The target is a chalcone isomerase-like protein from Ferrimonas.

Target sequence: MVSSTLVALSLVLSQASPLAALQPVGETRLKVLWFEVYNARLYSHNGDYNGIQAPLALELEYLRDIDADDLVEKTREEWQRLGLYRADQSEPWLNRLSTLWPDVEKGDRLTLKLEPDHSAFYFNDQPLGRVDGGGFGLSFVAIWLHPEARYPKLRSQLIGD

Starting nanobody, numbered sequentially along the chain: QVQLVESGGGMVQPGGSLRLSCAASGFTFSNYPMSWVRRAPGKGPEWVSYINNDGSQKLYADSVKGRFTISRDNAKNTLYLQMNSLKPEDTALYYCARLDLFLVPSVYWGQGTQVTVSS

Predicted structure:
């Protein structure tokens, strides 16, 4: 891994917050047994949840270090479990994620902002890149928001119930 | 289907030793960190130890440091816990666990193996 402070400084110019025009819907802290994994926060245009549709933003503030490869593999697994996986559609998306996502450390925030025709990722409020088309974002947030999502209580807290 | 099968438990006197094994199947074992978790009678689960996917990082709860050693053999899809200097407080049902603590966590564990340290 090669990192340069000079490169990081050159990229920190006048970045608008990806959440500035959005209102909080709900938040939760995900714990598994005694491990705290992340804080999760859902945002919408007006603070109401009206289903899995743009615009939405999901922010994960990690409370532990996680390798990017694990995040990508878990995305594949959850799409398969939810019946959302199609190899010709999902594998190009997963390959894109593997090029976009850095490893995360405790304290880092990874945010997905859904728009009608694309989704954009942000890392600590700095743009990482986008995925064109409206389908990726809907499938991705379904991991948390689908009625059959793995943690129903976490889903309820995110959607403001 | 993730399957984890623990073995090697039994009854031992204080100061004794046991070696627990966990046979893993239904997933690529070498891609996943693994843990040991125990549940004493009438208590909730307690994390015991962790090992990352290649074995280069090992962590232990304070109550077992210096007495327990976690290891793995990725060629045999097997996780181990060497338990030395056992105490009555170590009496518990011991579980091998795969704790996917990323994105949307998944928790997998087996039926457990009983360790009883009689004083």
């Amino acid at each position: 891994m090669v990192s340069s402070t000079l490169v990081a400084l050159s990229l920190v110019l006048s970045q608008a917050s990806p959440l500035a025009a959005l209102q909080p819907v709900g938040e939760t802290r995900l714990k598994v047994l005694w491990f705290e994994v992340y804080n999760a926060r859902l945002y919408s245009h007006n603070g109401d949840y009206n289903g899995i549709q743009a615009p939405l933003a999901l922010e994960l503030e990690y409370l532990r270090d996680i390798d990017a490869d694990d995040l990508v593999e878990k995305t594949r697994e959850e799409w398969q479990r939810l019946g959302l996986y199609r190899a010709d559609q999902s594998e190009p998306w997963l390959n894109r994620l593997s090029t976009l996502w850095p490893d995360v450390e405790k304290g880092d925030r990874l945010t997905l902002k859904l728009e009608p025709d694309h989704s954009a990722f942000y890392f600590n409020d700095q743009p990482l890149g986008r995925v064109d088309g409206g389908g990726f974002g809907l499938s991705f947030v379904a991991i948390w928001l689908h009625p059959e999502a793995r943690y129903p209580k976490l889903r309820s807290q995110l959607i403001g119930d | 289907q993730v399957q984890l099968v623990e073995s090697g438990g039994g009854m031992v006197q204080p100061g004794g030793s046991l070696r627990l094994s966990c046979a893993a199947s239904g997933f690529t074992f070498s891609n996943y960190p693994m843990s040991w978790v125990r549940r004493a009678p009438g208590k909730g689960p307690e994390w015991v130890s962790y090992i990352n996917n290649d074995g280069s990082q090992k962590l232990y709860a304070d109550s077992v440091k210096g007495r327990f050693t976690i290891s793995r053999d990725n060629a045999k899809n097997t996780l181990y816990l060497q338990m030395n200097s056992l105490k009555p407080e170590d009496t518990a049902l011991y579980y091998c666990a795969r704790l996917d603590l990323f994105l949307v966590p998944s928790v997998y564990w087996g039926q457990g193996t009983q360790v009883t340290v009689s004083s």

All structures and outcomes described here are computed predictions, and binding has not been measured.

## Variant 1: Pro33 to Glu

If Pro33 in the binder's CDR1 is changed to Glu, the nanobody is predicted to bind better than the starting design. Proline makes no stable contact, whereas glutamate forms a salt bridge with target Arg64. This charge pair probably explains the gain, although nearby packing also shifts. The variant becomes the parent, on which further substitutions are made.

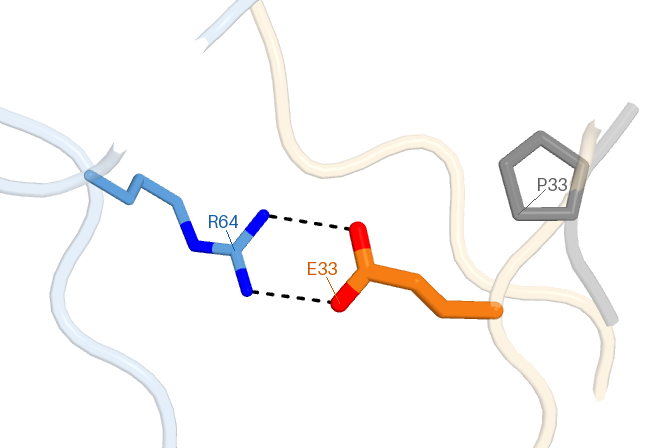
Pro33 to Glu beside target Arg64, with the old side chain in gray, the new one in orange and the target residue in blue. Dashes in these pictures mark polar contacts in a single prediction; the text goes by what most predictions agree on, which may be fewer bonds.

## Variant 2: Ser106 to Ala

The predicted effect of Ser106 to Ala in CDR3, judged against the parent, is a large reduction in binding. Serine hydrogen-bonds to target Lys74; alanine lacks the hydroxyl and instead rests against target Arg150. The added packing appears to be a poor exchange for the polar bond, and Ser106 is retained.

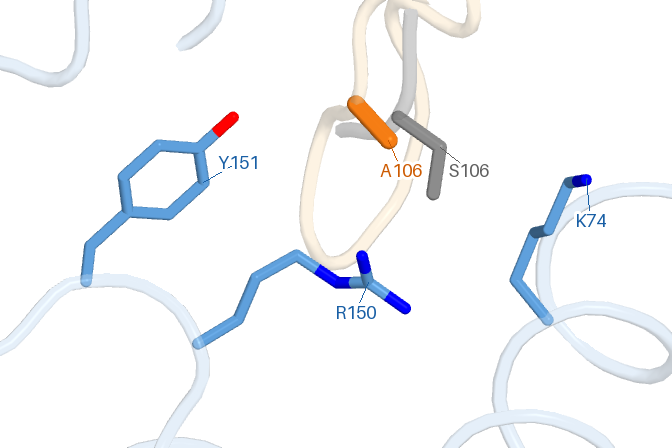
Ser106 to Ala with target Lys74, Arg150 and Tyr151.

## Variant 3: Leu103 to Phe

Carrying Leu103 to Phe in CDR3, the nanobody is expected to be a much weaker binder than the parent. Leucine lies among target Leu71, Lys74, Thr75 and Trp144, with its backbone hydrogen-bonded to target Tyr38. The variant cannot be placed reliably on the target, so there are no new contacts to interpret. Leucine stays.

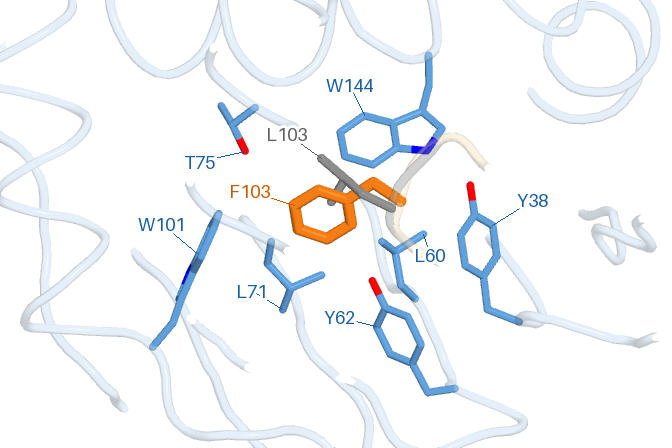
Leu103 to Phe with target residues including Tyr38, Leu71, Thr75 and Trp144.

## Variant 4: Asn53 to Lys

Following Asn53 to Lys in CDR2, the target is predicted to be bound better than by the parent. Asparagine has no persistent partner, while the longer, positively charged lysine forms salt bridges with target Asp67 and Asp70. Pairing with this acidic patch is the likely benefit. Lys53 joins Glu33 in the new parent.

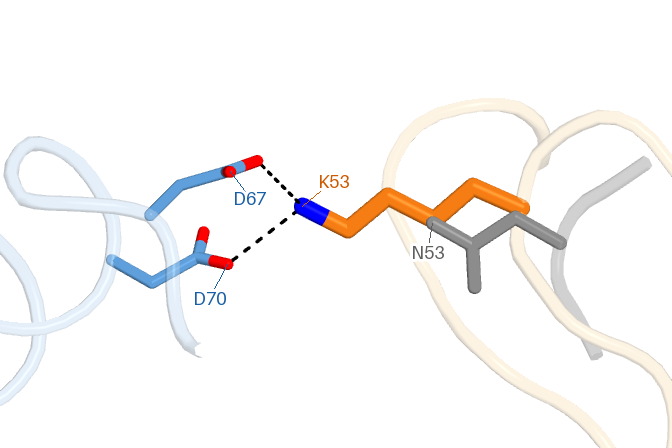
Asn53 to Lys with target Asp67 and Asp70.

## Variant 5: Leu103 to Phe

Modelling Leu103 to Phe in the Lys53 parent gives severely impaired binding. The backbone bond to target Tyr38 persists, but the ring loses leucine's contact with target Thr75 and reaches target Leu60, Trp101 and Phe140. Extra hydrophobic contacts need not mean a better fit, and the rigid ring may be too bulky for this pocket. The parent is unchanged.

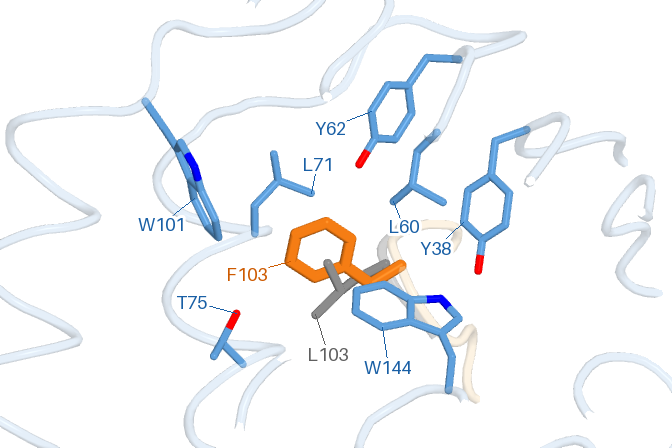
Leu103 to Phe with target residues including Leu60, Thr75 and Trp101.

## Variant 6: Leu101 to Ile and Leu103 to Thr

If Leu101 to Ile and Leu103 to Thr are made together in CDR3, predicted binding is much worse than the parent's. Ile101 trades target Val32 for target Val37, stays against target Phe35 and Arg64, and adds a backbone hydrogen bond to the arginine. Thr103 keeps the bond to target Tyr38 and the packing with target Trp144, but loses target Leu71, Lys74 and Thr75. Small, polar threonine may underfill the pocket, though the two effects cannot be separated. Neither substitution is kept.

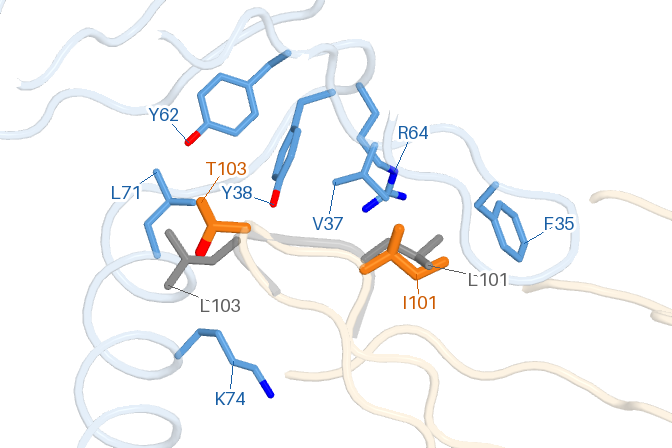
Leu101 to Ile and Leu103 to Thr with target residues including Phe35, Tyr38, Arg64 and Leu71.

## Variant 7: Asp100 to Pro

The computed effect of Asp100 to Pro in CDR3 is a large loss of binding relative to the parent. Aspartate lies against target Lys74 and forms a salt bridge with it, despite the nearby negative charge of target Glu77. No dependable complex is obtained with proline. Removing the charge and restricting the backbone are both plausible causes, and Asp100 is retained.

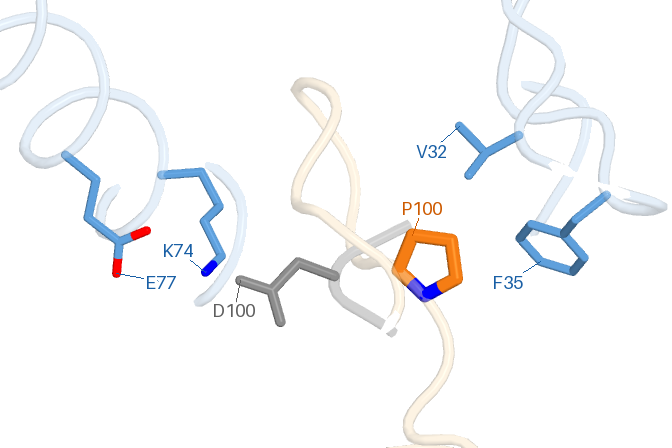
Asp100 to Pro with target Val32, Phe35, Lys74 and Glu77.

## Variant 8: Pro105 to Asp

With Pro105 to Asp in CDR3, the nanobody is predicted to be a far weaker binder than the parent. Proline nestles against target Leu30, Val32, Val37 and Tyr151, and its backbone hydrogen-bonds to that tyrosine. Aspartate still touches target Val32 and Tyr151 and bonds to the latter, but loses the other packing. A carboxylate is probably ill suited to this largely nonpolar surface, and it is not adopted.

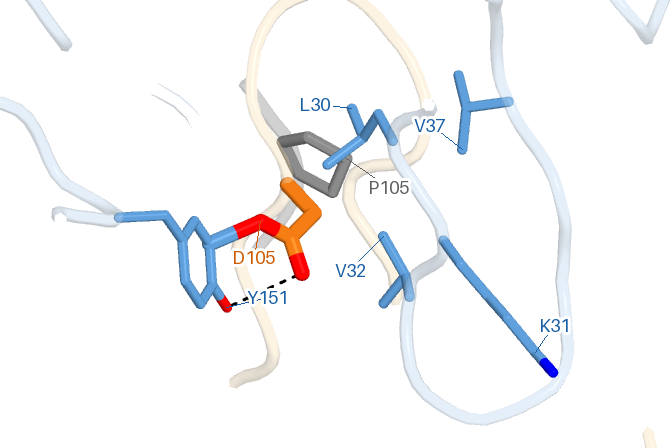
Pro105 to Asp with target Leu30, Lys31, Val32, Val37 and Tyr151.

## Variant 9: Pro105 to Phe

Following Pro105 to Phe, the target is expected to be bound much less well than by the parent. Phenylalanine preserves most of proline's contacts but loses target Val37, and the binder's adjacent Val104 parts from target Ile143 and Trp144. Hydrophobicity alone therefore seems insufficient; the proline ring may also hold the loop in shape. Proline stays.

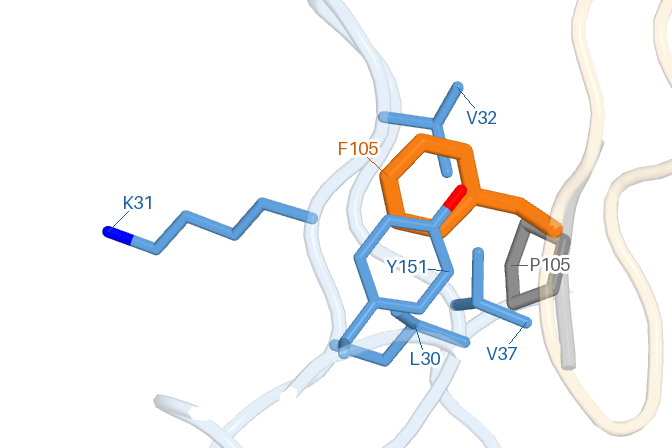
Pro105 to Phe with target Leu30, Lys31, Val32, Val37 and Tyr151.

## Variant 10: Pro105 to Ile and Tyr108 to Asn

For Pro105 to Ile with Tyr108 to Asn, both in CDR3, the model gives greatly impaired binding compared with the parent. Ile105 exchanges target Val37 for target Lys31, and binder Val104 again loses target Ile143 and Trp144. Tyr108 only grazes target Glu77, and Asn108 has no stable partner. The resemblance to variant 9 suggests a cost of removing proline, although Asn108 may contribute. Both substitutions are dropped.

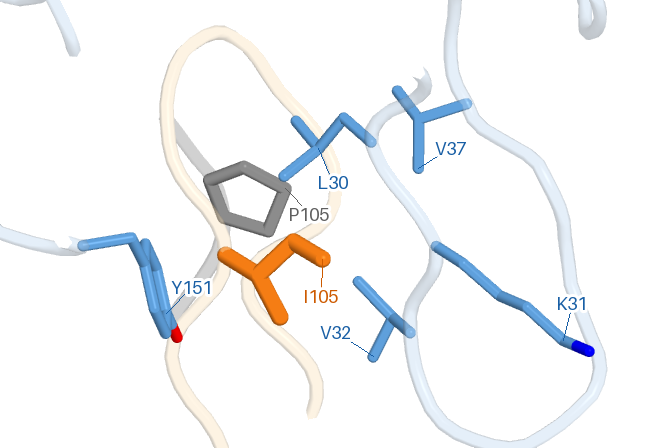
Pro105 to Ile with target Leu30, Lys31, Val32, Val37 and Tyr151.

## Variant 11: Phe102 to Glu

If Phe102 in CDR3 is changed to Glu, the nanobody is predicted to bind worse than the parent. Both side chains lie against target Ile66, Asp70 and Lys74, and glutamate adds a salt bridge to the lysine. However, binder Val104 loses packing with target Ile143 and Trp144, as does binder Pro105 with target Tyr151. The charge pair apparently does not make up for the missing ring and looser loop contacts. Phe102 is retained.

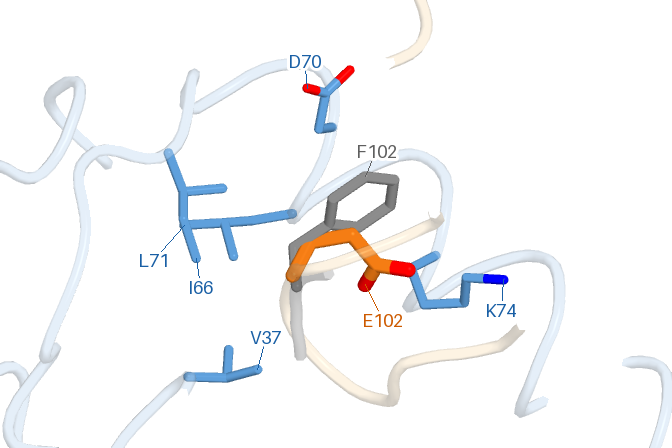
Phe102 to Glu with target residues including Ile66, Asp70 and Lys74.

## Variant 12: Leu103 to Tyr and Pro105 to Val

The joint effect of Leu103 to Tyr and Pro105 to Val, judged against the parent, is a large reduction in predicted binding. Tyr103 keeps leucine's contacts, adds packing with target Tyr38 and Ile143, and hydrogen-bonds to target Leu71 and Thr75. Val105 keeps the backbone bond to target Tyr151 but packs only against target Val32. Aromatic bulk, the loss of proline or both could be responsible, and neither substitution is carried forward.

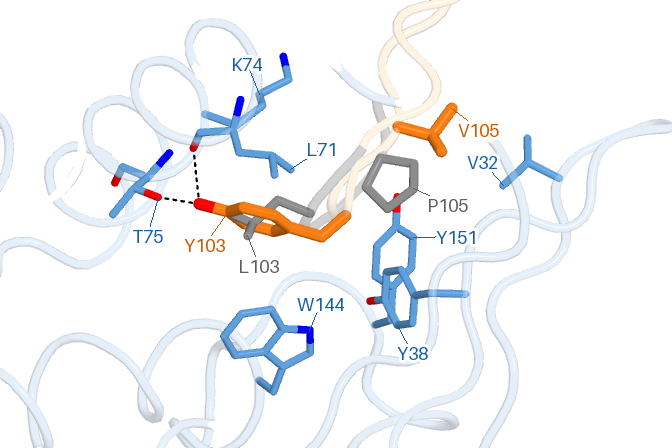
Leu103 to Tyr and Pro105 to Val with target residues including Val32, Leu71, Thr75 and Tyr151.

## Variant 13: Lys53 to Ala

Carrying Lys53 to Ala in CDR2, the nanobody is expected to be a weaker binder than the parent. The salt bridges to target Asp67 and Asp70 disappear, and alanine makes no lasting contact in their place. Together with variant 4, this suggests that the benefit comes from lysine's reach and charge rather than from removing asparagine. Lysine stays.

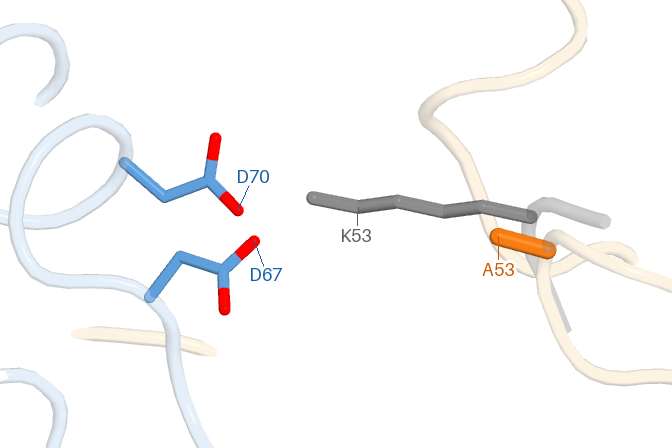
Lys53 to Ala with target Asp67 and Asp70.

## Variant 14: Asp100 to Glu and Val104 to Gln

Following Asp100 to Glu and Val104 to Gln in CDR3, the target is predicted to be bound better than by the parent. Glu100 keeps the salt bridge to target Lys74, though not the packing against it, and remains near target Glu77. Gln104 retains valine's contacts with target Glu78, Ile143 and Arg150 while giving up target Trp144 and Tyr151. It also hydrogen-bonds to the backbone of target Ile143 and, through its own backbone, to target Lys74.

Nearby, binder Leu103 gains a backbone bond to target Tyr62, and binder Phe102 takes over its contact with target Leu71. The added hydrogen bonds may underlie the gain, but neither substitution can be credited alone. Both enter the parent.

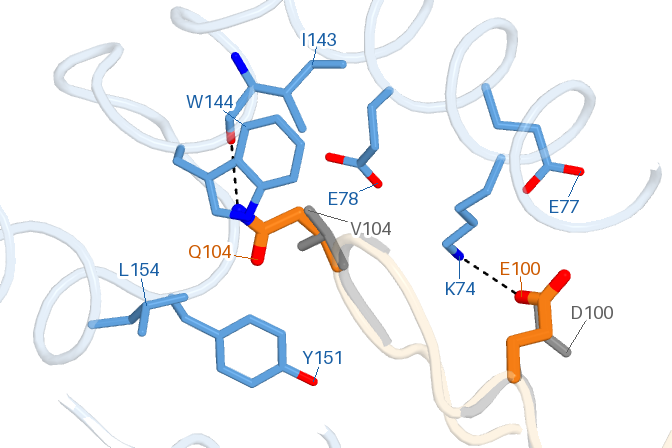
Asp100 to Glu and Val104 to Gln with target residues including Lys74, Glu77, Glu78 and Ile143.

## Variant 15: Leu103 to Phe

Modelling Leu103 to Phe in the parent bearing Glu100 and Gln104 gives strongly impaired binding. The ring again reaches target Leu60, Trp101 and Phe140, while leucine's packing with target Thr75 and Ile143 and its backbone bond to target Tyr62 are lost. The pocket still appears to suit the smaller aliphatic side chain, which is retained.

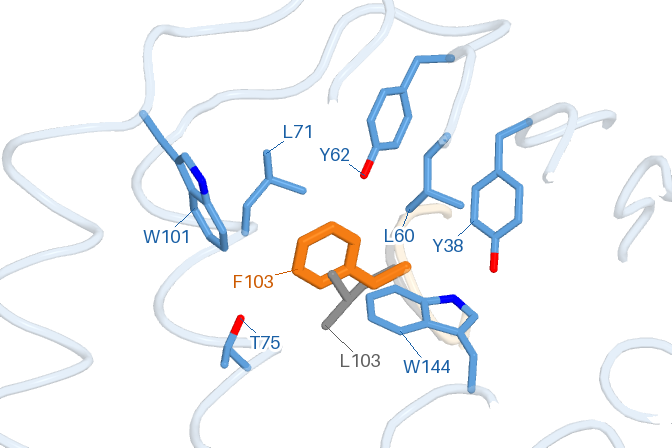
Leu103 to Phe with target residues including Leu60, Tyr62, Thr75 and Trp101.

## Variant 16: Pro105 to Phe

If Pro105 to Phe is made in this same parent, binding is predicted to be far worse. Proline still packs against target Leu30, Val32, Val37 and Tyr151, whereas the variant's placement is too uncertain for contacts to explain the loss. The outcome agrees with variant 9, and proline is kept.

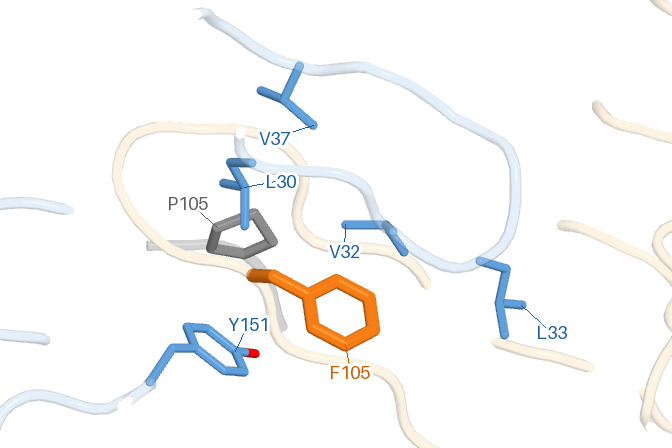
Pro105 to Phe with target Leu30, Val32, Leu33, Val37 and Tyr151.

## Overall design and target preferences

The best design is variant 14, which combines Pro33 to Glu, Asn53 to Lys, Asp100 to Glu and Val104 to Gln. It is predicted to bind far better than the starting nanobody, with a confidently modelled interface.

Final sequence: QVQLVESGGGMVQPGGSLRLSCAASGFTFSNYEMSWVRRAPGKGPEWVSYINKDGSQKLYADSVKGRFTISRDNAKNTLYLQMNSLKPEDTALYYCARLELFLQPSVYWGQGTQVTVSS

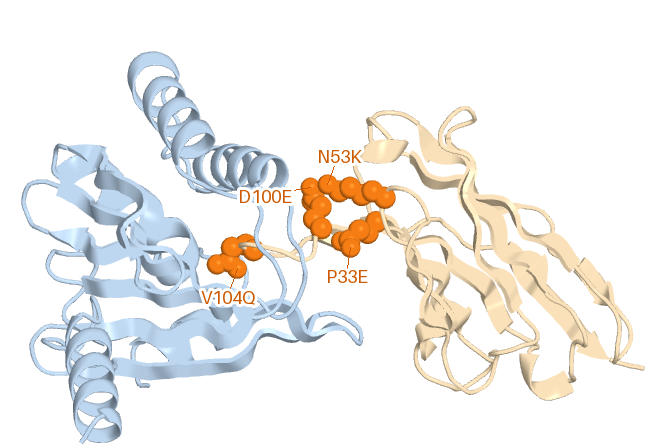
The whole final complex, with the target in pale blue, the binder in pale orange and side chains that differ from the start as orange spheres.

The predictions favor an interface carried by CDR3, with a closely fitted nonpolar core. This means an aromatic Phe102 against target Ile66 and the adjoining helix, a medium-sized aliphatic Leu103 beside target Thr75 and Trp144, and proline at 105 against target Leu30, Val32, Val37 and Tyr151. Binder Trp47, Tyr50, Leu99, Leu101 and Trp109 help cover target Leu33 to Phe35, although their individual contributions are untested.

Around that core, the predictions favor complementary polar groups: an acid at binder position 33 for target Arg64, a long basic side chain at 53 for target Asp67 and Asp70, and both an acid at 100 and a hydroxyl at 106 for target Lys74. Glutamine at 104 is favored when paired with Glu100. The changes to avoid are aromatic bulk at 103, replacement of Pro105, proline at 100, glutamate at 102, and alanine at 53 or 106. Threonine at 103 is also suspect, though it is examined only alongside another substitution.